# Nanobody mutations against an HPt domain-containing protein

Target sequence: MQHRPTPSEPLWAAACGEHLDPEVIASLVDLGGEDEPDLIVELIDLFFEDADVRILDLENAFKAHDWDQVVRVAHTLKGASGTIGAIRLSEACKAVEMEARDGGLTSESLDRAIESHLSAQFSLVCLRAQLTGLDGGHQQRTA

Starting nanobody, numbered sequentially along its chain: DVQLVESGGGLVQPGGSLRLSCAASESILSYFLMAWYRQGPGEQRELVAVITNSGITEYADSVKGRFTISRDNAKNMVYLLMSNLRPEDTAVYYCNRPYQRPWGQGTQVTVSS

Modelled complex:
């Protein structure tokens, strides 16, 4: 669901919602600066490159009762989600990782991690669209 | 591998309606976000609409209130219902998982005044 920013907020802030940490996103935007305005877009694209594979890997490992693989995939997702500021996803991946190690992983906990992944993807799609629209707006301004 | 095929485009008068369809080759579509993009003459490809596996949607401002994205996971289908079409909606429309490659052939929508 798209949040409409107030006049005092950056236009992209509404896309973060409850799934992306706006301070992490702001840091990534600032890191690129004027010289690398595409940095955050590149990071978002990298996140998407493996998104489907990681969801399928997690599902397949769970169905096969391959708990070592569940731990490995969840651990990787936890790290990647932290890097892009996907806080709810990071928390869900941490829970899956811990439960898989302890032998108590349920399909409900797995489904929460998958849903969190899709919610983060949704927020990142919206964020990317806002960021590239701002780039397109800059092109219009130079006309 | 998930293959996606767009269809349902055509020539339509301003104010008209079309429904675009996107057929997936595999039953795992329910695990993916799906999106419609479009590319007008001489323009970059732009996001039009996105839908989550559970049916939550978002739209580009230019199409809000006129276009509706939907999905039928049992049939492995994604749809874009376009209403009150305008000449500026003329484009090739693409269905895909967000920002994934490769892109399909797309389906041409032409709105002539």
């Amino acid at each position: 669901m798209q949040h409409r920013p107030t006049p005092s907020e950056p236009l992209w802030a509404a896309a973060c919602g409850e799934h992306l940490d706006p301070e992490v996103i702001a840091s990534l935007v600032d890191l690129g600066g004027e010289d690398e305005p595409d940095l955050i877009v590149e990071l978002i694209d990298l996140f998407f490159e493996d998104a489907d594979v990681r969801i399928l890997d997690l599902e397949n490992a769970f169905k096969a009762h391959d708990w070592d693989q569940v731990v490995r995939v969840a651990h990787t997702l936890k790290g990647a989600s932290g890097t892009i500021g996907a806080i709810r996803l990071s928390e869900a991946c941490k829970a899956v990782e811990m439960e898989a190690r302890d032998g108590g992983l349920t399909s409900e906990s797995l489904d929460r991690a998958i849903e969190s992944h899709l919610s983060a993807q949704f927020s990142l799609v919206c964020l990317r669209a806002q960021l590239t629209g701002l780039d397109g707006g800059h092109q219009q301004r130079t006309a | 591998d998930v293959q996606l095929v767009e269809s349902g485009g055509g020539l339509v008068q301003p104010g008209g309606s079309l429904r675009l369809s996107c057929a997936a080759s595999e039953s795992i579509l329910s695990y993916f976000l799906m999106a419609w993009y479009r590319q007008g003459p001489g323009e970059q490809r732009e996001l039009v609409a996105v839908i989550t596996n559970s049916g939550i949607t978002e739209y580009a401002d230019s199409v809000k209130g006129r276009f509706t994205i939907s999905r039928d996971n049992a049939k492995n289908m994604v749809y874009l219902l376009m209403s009150n079409l305008r000449p500026e909606d003329t484009a090739v429309y693409y269905c895909n998982r967000p920002y994934q490659r490769p892109w399909g052939q797309g389906t041409q929508v032409t709105v002539s005044s």

Every structure and outcome here was computed, and none was measured in a lab.

## Y99L/Q100K

Y99L/Q100K was flagged as probably tighter than the starting design, and was kept. In CDR3, leucine rested against target F48 and R128, as tyrosine had. Q100 had hydrogen-bonded to the target's F48 backbone; K100 reached the E49 backbone instead and formed a salt bridge with target D52. That charge pairing plausibly helped, although both mutations came together and the pose shifted, separating binder I28 from target L56.

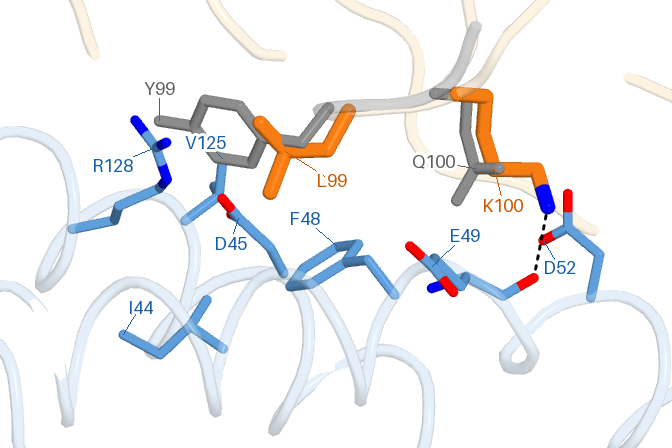
Y99L/Q100K near target F48, E49, D52 and R128, with old side chains gray, new ones orange and target residues blue. Here and below, any dashes link polar atoms that lie close in one sampled model; the text counts only contacts that most of the models share.

## I56G/R97W

With I56G/R97W in place, predicted engagement was far worse than for the best design so far, and the candidate was dropped. CDR2's I56 had touched target F122, and CDR3's R97 had formed a salt bridge with target D52. The variant could not be placed reliably, but glycine removed a side chain and tryptophan a charge, so either could have been responsible.

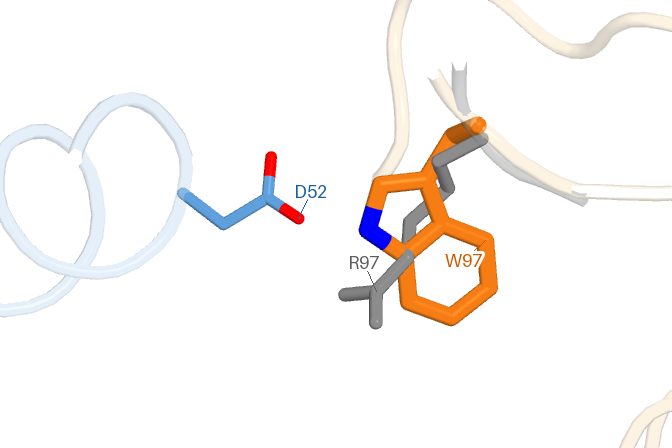
R97W beside target D52, with the variant laid onto the earlier design's pose.

## Y31L/T52D

The modelled grip of Y31L/T52D tightened, and it became the best design so far. CDR1's Y31 had hydrogen-bonded to target E59, whereas leucine only grazed target I55, L56, E59 and L118. At CDR2 position 52, aspartate lay against target F122 just as threonine had. These contacts did not explain the gain.

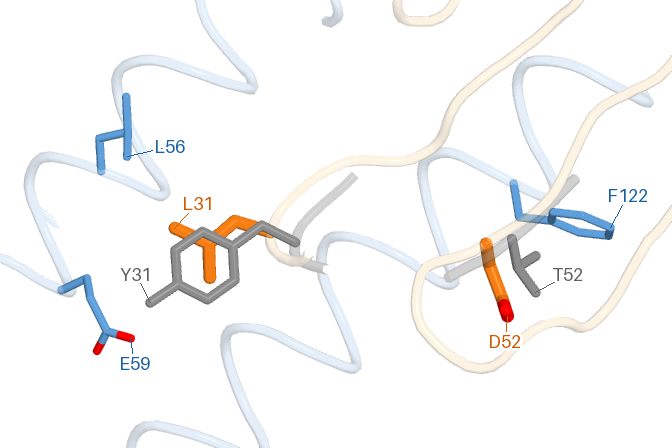
Y31L/T52D near target L56, E59 and F122.

## F32L/L99F

F32L/L99F pushed predicted binding sharply downward and was discarded. CDR1's F32 had covered target D52 and L56, while binder L99 had met target F48 and R128. No dependable pose emerged. Both replacements were hydrophobic, suggesting that shape mattered at one or both positions.

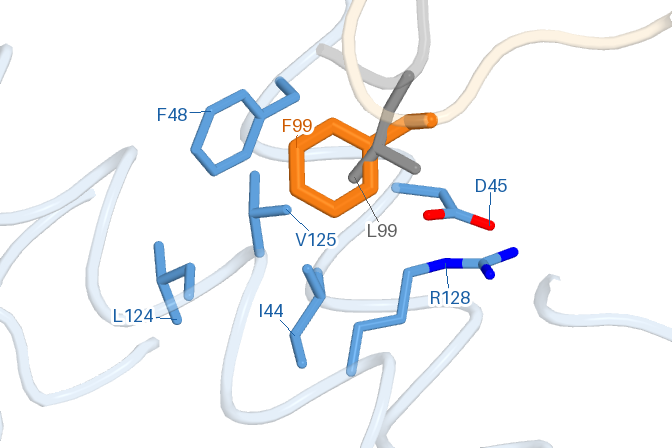
L99F near target F48, V125 and R128.

## L31G/T57E

Versus the best design so far, L31G/T57E was predicted to bind far worse and was set aside. Binder L31 had only brushed the target, as had CDR2's T57 at target F122. Such light contacts did not explain why the variant's placement became uncertain, though glycine may have made CDR1 more flexible.

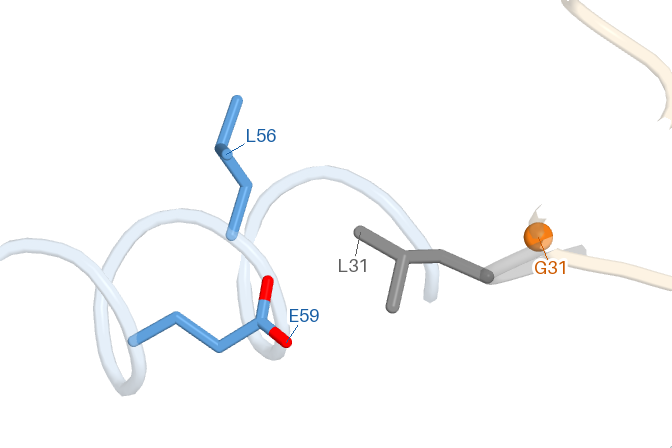
L31G near target L56 and E59.

## L33Y/N53D

The computed binding of L33Y/N53D fell far short of the best design so far, which stood. CDR1's L33 had nestled among target L118, Q121 and F122; CDR2's N53 had touched target L118 and hydrogen-bonded to E115. There was no trustworthy pose, but tyrosine may have crowded its site, and aspartate may have been repelled by target E115.

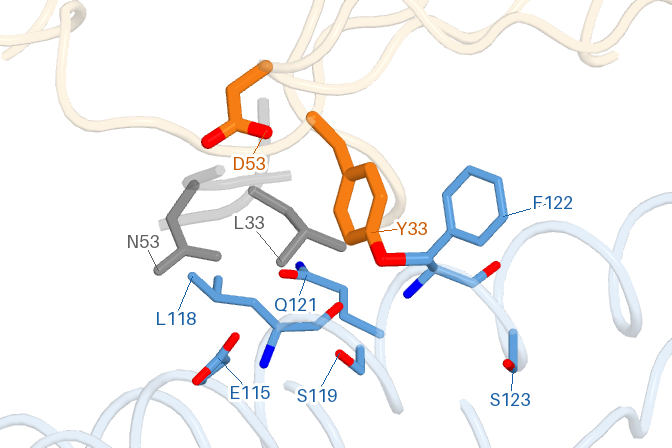
L33Y/N53D near target E115, L118, Q121 and F122.

## E58W/P98S

E58W/P98S was flagged as probably much looser and was not kept. CDR2's E58 had lain against target F122 and C126, and CDR3's P98 against target F48 and V125. The variant's position was unresolved. Serine gave up proline's rigidity and nonpolar surface, while tryptophan added bulk; either might have spoiled the fit.

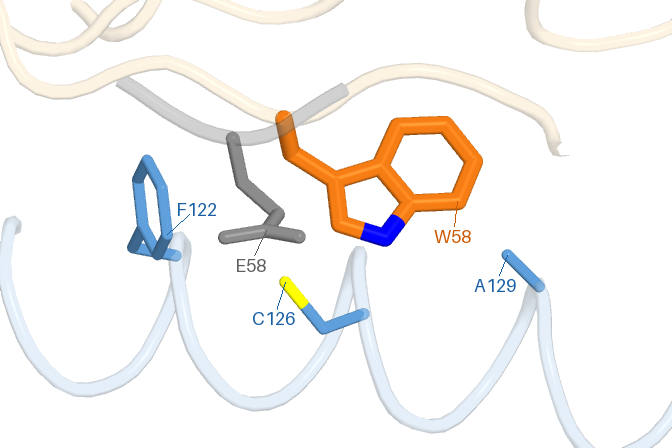
E58W near target F122, C126 and A129.

## L31I/R97F

With L31I/R97F in place, predicted engagement was far worse, with no reliable pose, and the candidate was dropped. Isoleucine was a modest change to the lightly touching binder L31, but phenylalanine could not replace R97's salt bridge to target D52. The lost charge was the likelier cause, though it was not isolated.

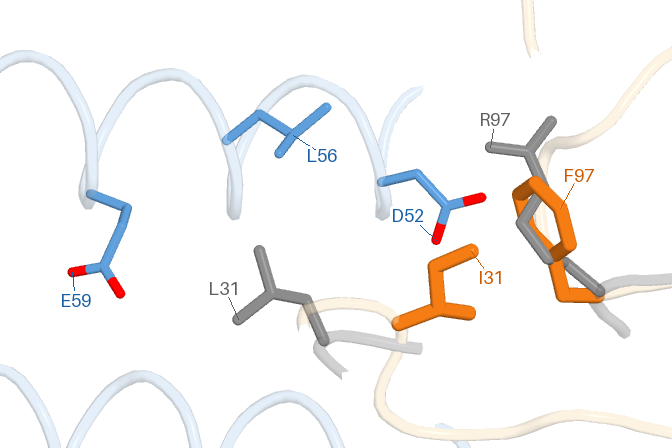
L31I/R97F near target D52, L56 and E59, with the variant laid onto the earlier design's pose.

## L33V/N53F

The modelled grip of L33V/N53F loosened, so it was not carried forward. The smaller V33 kept target L118 and Q121 but lost F122, gaining contact and a backbone hydrogen bond with target D52. Binder F53 left target E115 and L118 for I55, L56 and E59. As the pose shifted, binder V50 and E58 lost target V125 and C126, respectively. New framework contacts from Y37 and L47 apparently did not compensate.

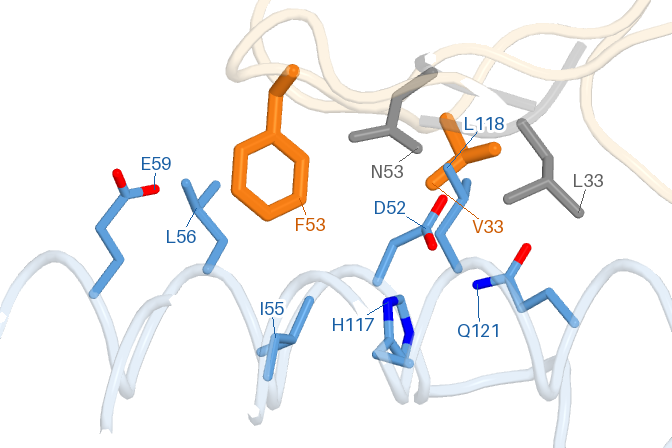
L33V/N53F near target D52, I55, L56, E59, L118 and Q121.

## F32N/L99Y

F32N/L99Y pushed predicted binding steeply downward, leaving no credible pose, and was discarded. Asparagine removed the ring that had covered target D52 and L56. Tyrosine replaced leucine beside target F48 and R128, where it had fitted in the starting design, so suspicion fell mainly on F32N.

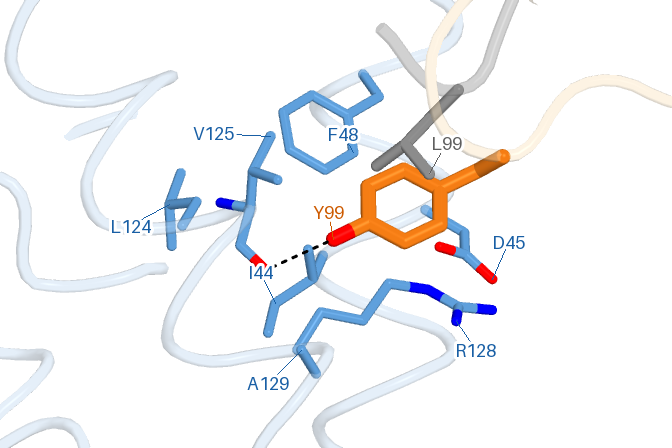
L99Y near target F48, V125 and R128.

## P98I/L99M

Versus the best design so far, P98I/L99M was expected to bind far worse and was set aside. The original CDR3 pair had shared target F48, with P98 also touching V125 and L99 touching R128. The variant could not be positioned with confidence despite remaining nonpolar, perhaps because proline had held the loop in shape.

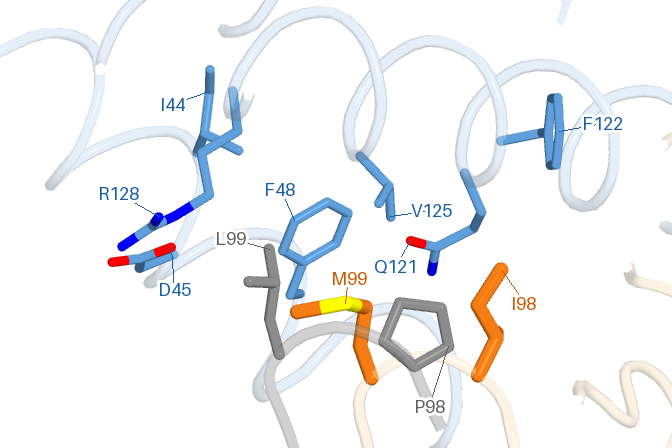
P98I/L99M near target F48, V125 and R128.

## I56R/L99Q

In the predictions, I56R/L99Q outperformed the best design so far and replaced it. Binder R56 settled against target F122, which isoleucine had by then only skimmed, possibly thanks to arginine's longer reach. Q99 retained target F48 and R128, so that position did not appear to require a hydrophobic residue. Binder K100 regained its salt bridge to target D52, which had lapsed, and framework L47 moved from target A129 to V125. Neither mutation could be credited alone.

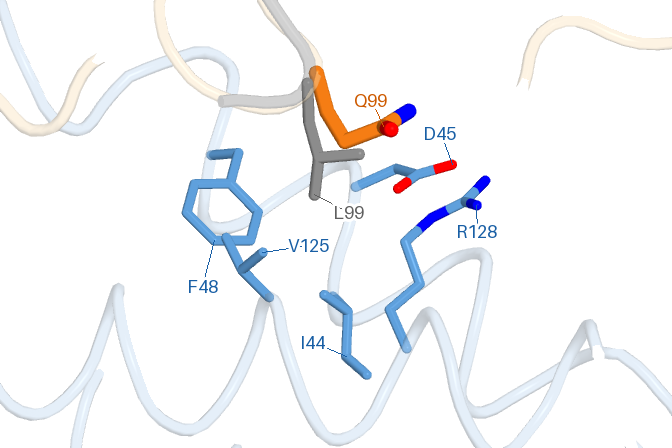
L99Q near target D45, F48, V125 and R128.

## L31R/D52T

L31R/D52T was flagged as probably looser and was not kept. Binder L31 had come to rest on target I55; arginine exchanged that for a salt bridge with target E59. Binder position 52 touched target F122 with either side chain. The pose shifted and binder N53 lost target L118, so lost nonpolar contact may have outweighed the new charge pair.

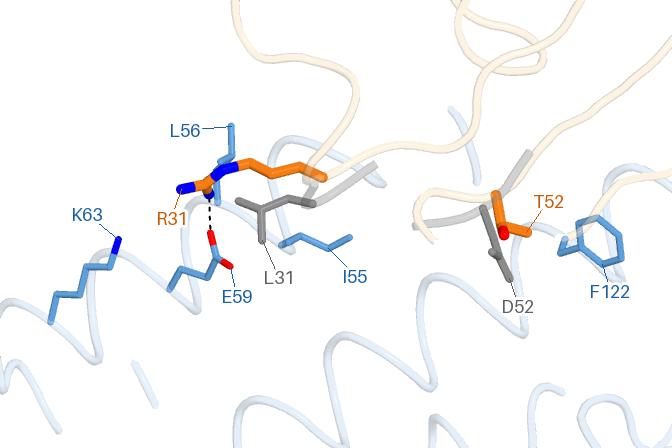
L31R/D52T near target I55, E59 and F122.

## Q99Y/K100Q

With Q99Y/K100Q restoring the original CDR3, predicted engagement was worse, and the candidate was dropped. Tyrosine added target V125 to its F48 and R128 contacts, while binder L47 lost V125. Q100 still touched target D52 but could not form a salt bridge, and its hydrogen bond moved from the target's E49 backbone to that of F48. This again suggested value in lysine's charge, without isolating it.

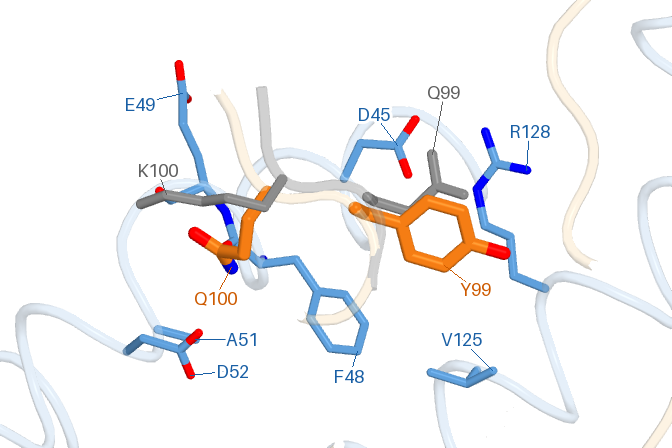
Q99Y/K100Q near target F48, E49, D52, V125 and R128.

## F32N/E58K

The modelled grip of F32N/E58K loosened greatly, and it was discarded. Binder N32 hydrogen-bonded to target D52 but lost L56. Binder K58 left target C126, forming a salt bridge with E115 and a hydrogen bond with S119. In the shifted pose, binder L33, V50 and N53 lost target F122, V125 and L118, respectively. The new contacts seemed a poor exchange for that hydrophobic fit.

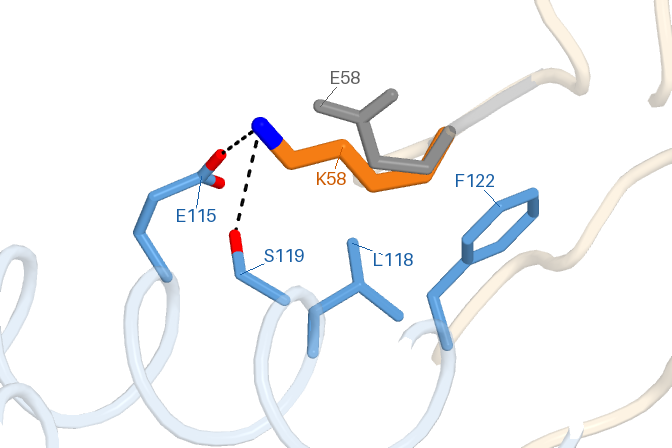
E58K near target E115, L118, S119 and F122, with the old binder laid onto the new pose.

## R56K/R97M

R56K/R97M pushed predicted binding far downward and was set aside. Binder K56 kept arginine's contact with target F122, but M97 lost the salt bridge to target D52 and found no stable partner. The pose shifted, and CDR3 also lost contacts from P98 to target F48, Q99 to R128, and K100 to the E49 backbone. R97 may therefore have anchored the loop.

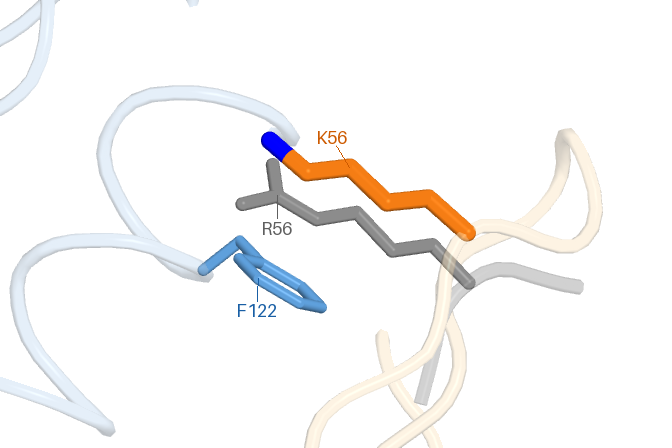
R56K beside target F122.

## The resulting design

The best design overall was the I56R/L99Q candidate, which differed from the start by Y31L/T52D/I56R/Y99Q/Q100K. It was predicted to bind far better than the starting nanobody, with moderate confidence in its interface.

Final sequence: DVQLVESGGGLVQPGGSLRLSCAASESILSLFLMAWYRQGPGEQRELVAVIDNSGRTEYADSVKGRFTISRDNAKNMVYLLMSNLRPEDTAVYYCNRPQKRPWGQGTQVTVSS

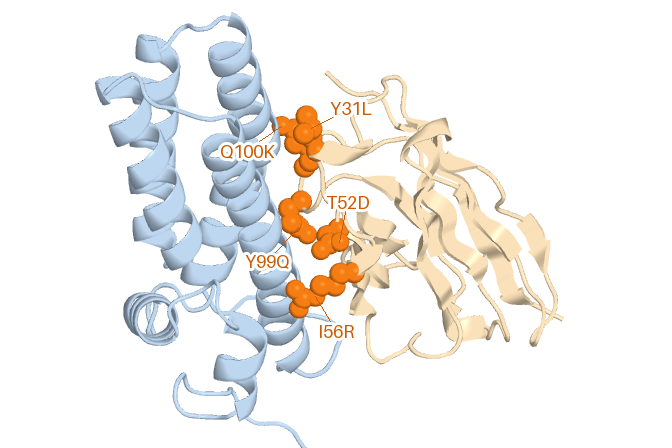
The final complex, with the target pale blue, the binder pale orange and side chains that differ from the start as orange spheres.

## What the predictions favored

The predictions favored positive charge against the target's acidic D52, supplied by binder R97 and K100. Beside it, the target's helices offered a largely nonpolar surface. Binder L31 and F32 covered target I55 and L56, L33 fitted among target L118, Q121 and F122, and P98 spanned target F48 and V125, with L47 and V50 also meeting V125.

Polar residues suited the remaining contacts: binder D52, R56 and E58 around target F122, N53 at target L118, and glutamine, or earlier leucine, at position 99 beside target F48 and R128.

The predictions disfavored every candidate that replaced binder R97, F32, P98, L33, N53 or E58, although paired mutations left individual blame uncertain. They also argued against chasing salt bridges to target E59 or E115 at the expense of the existing hydrophobic fit.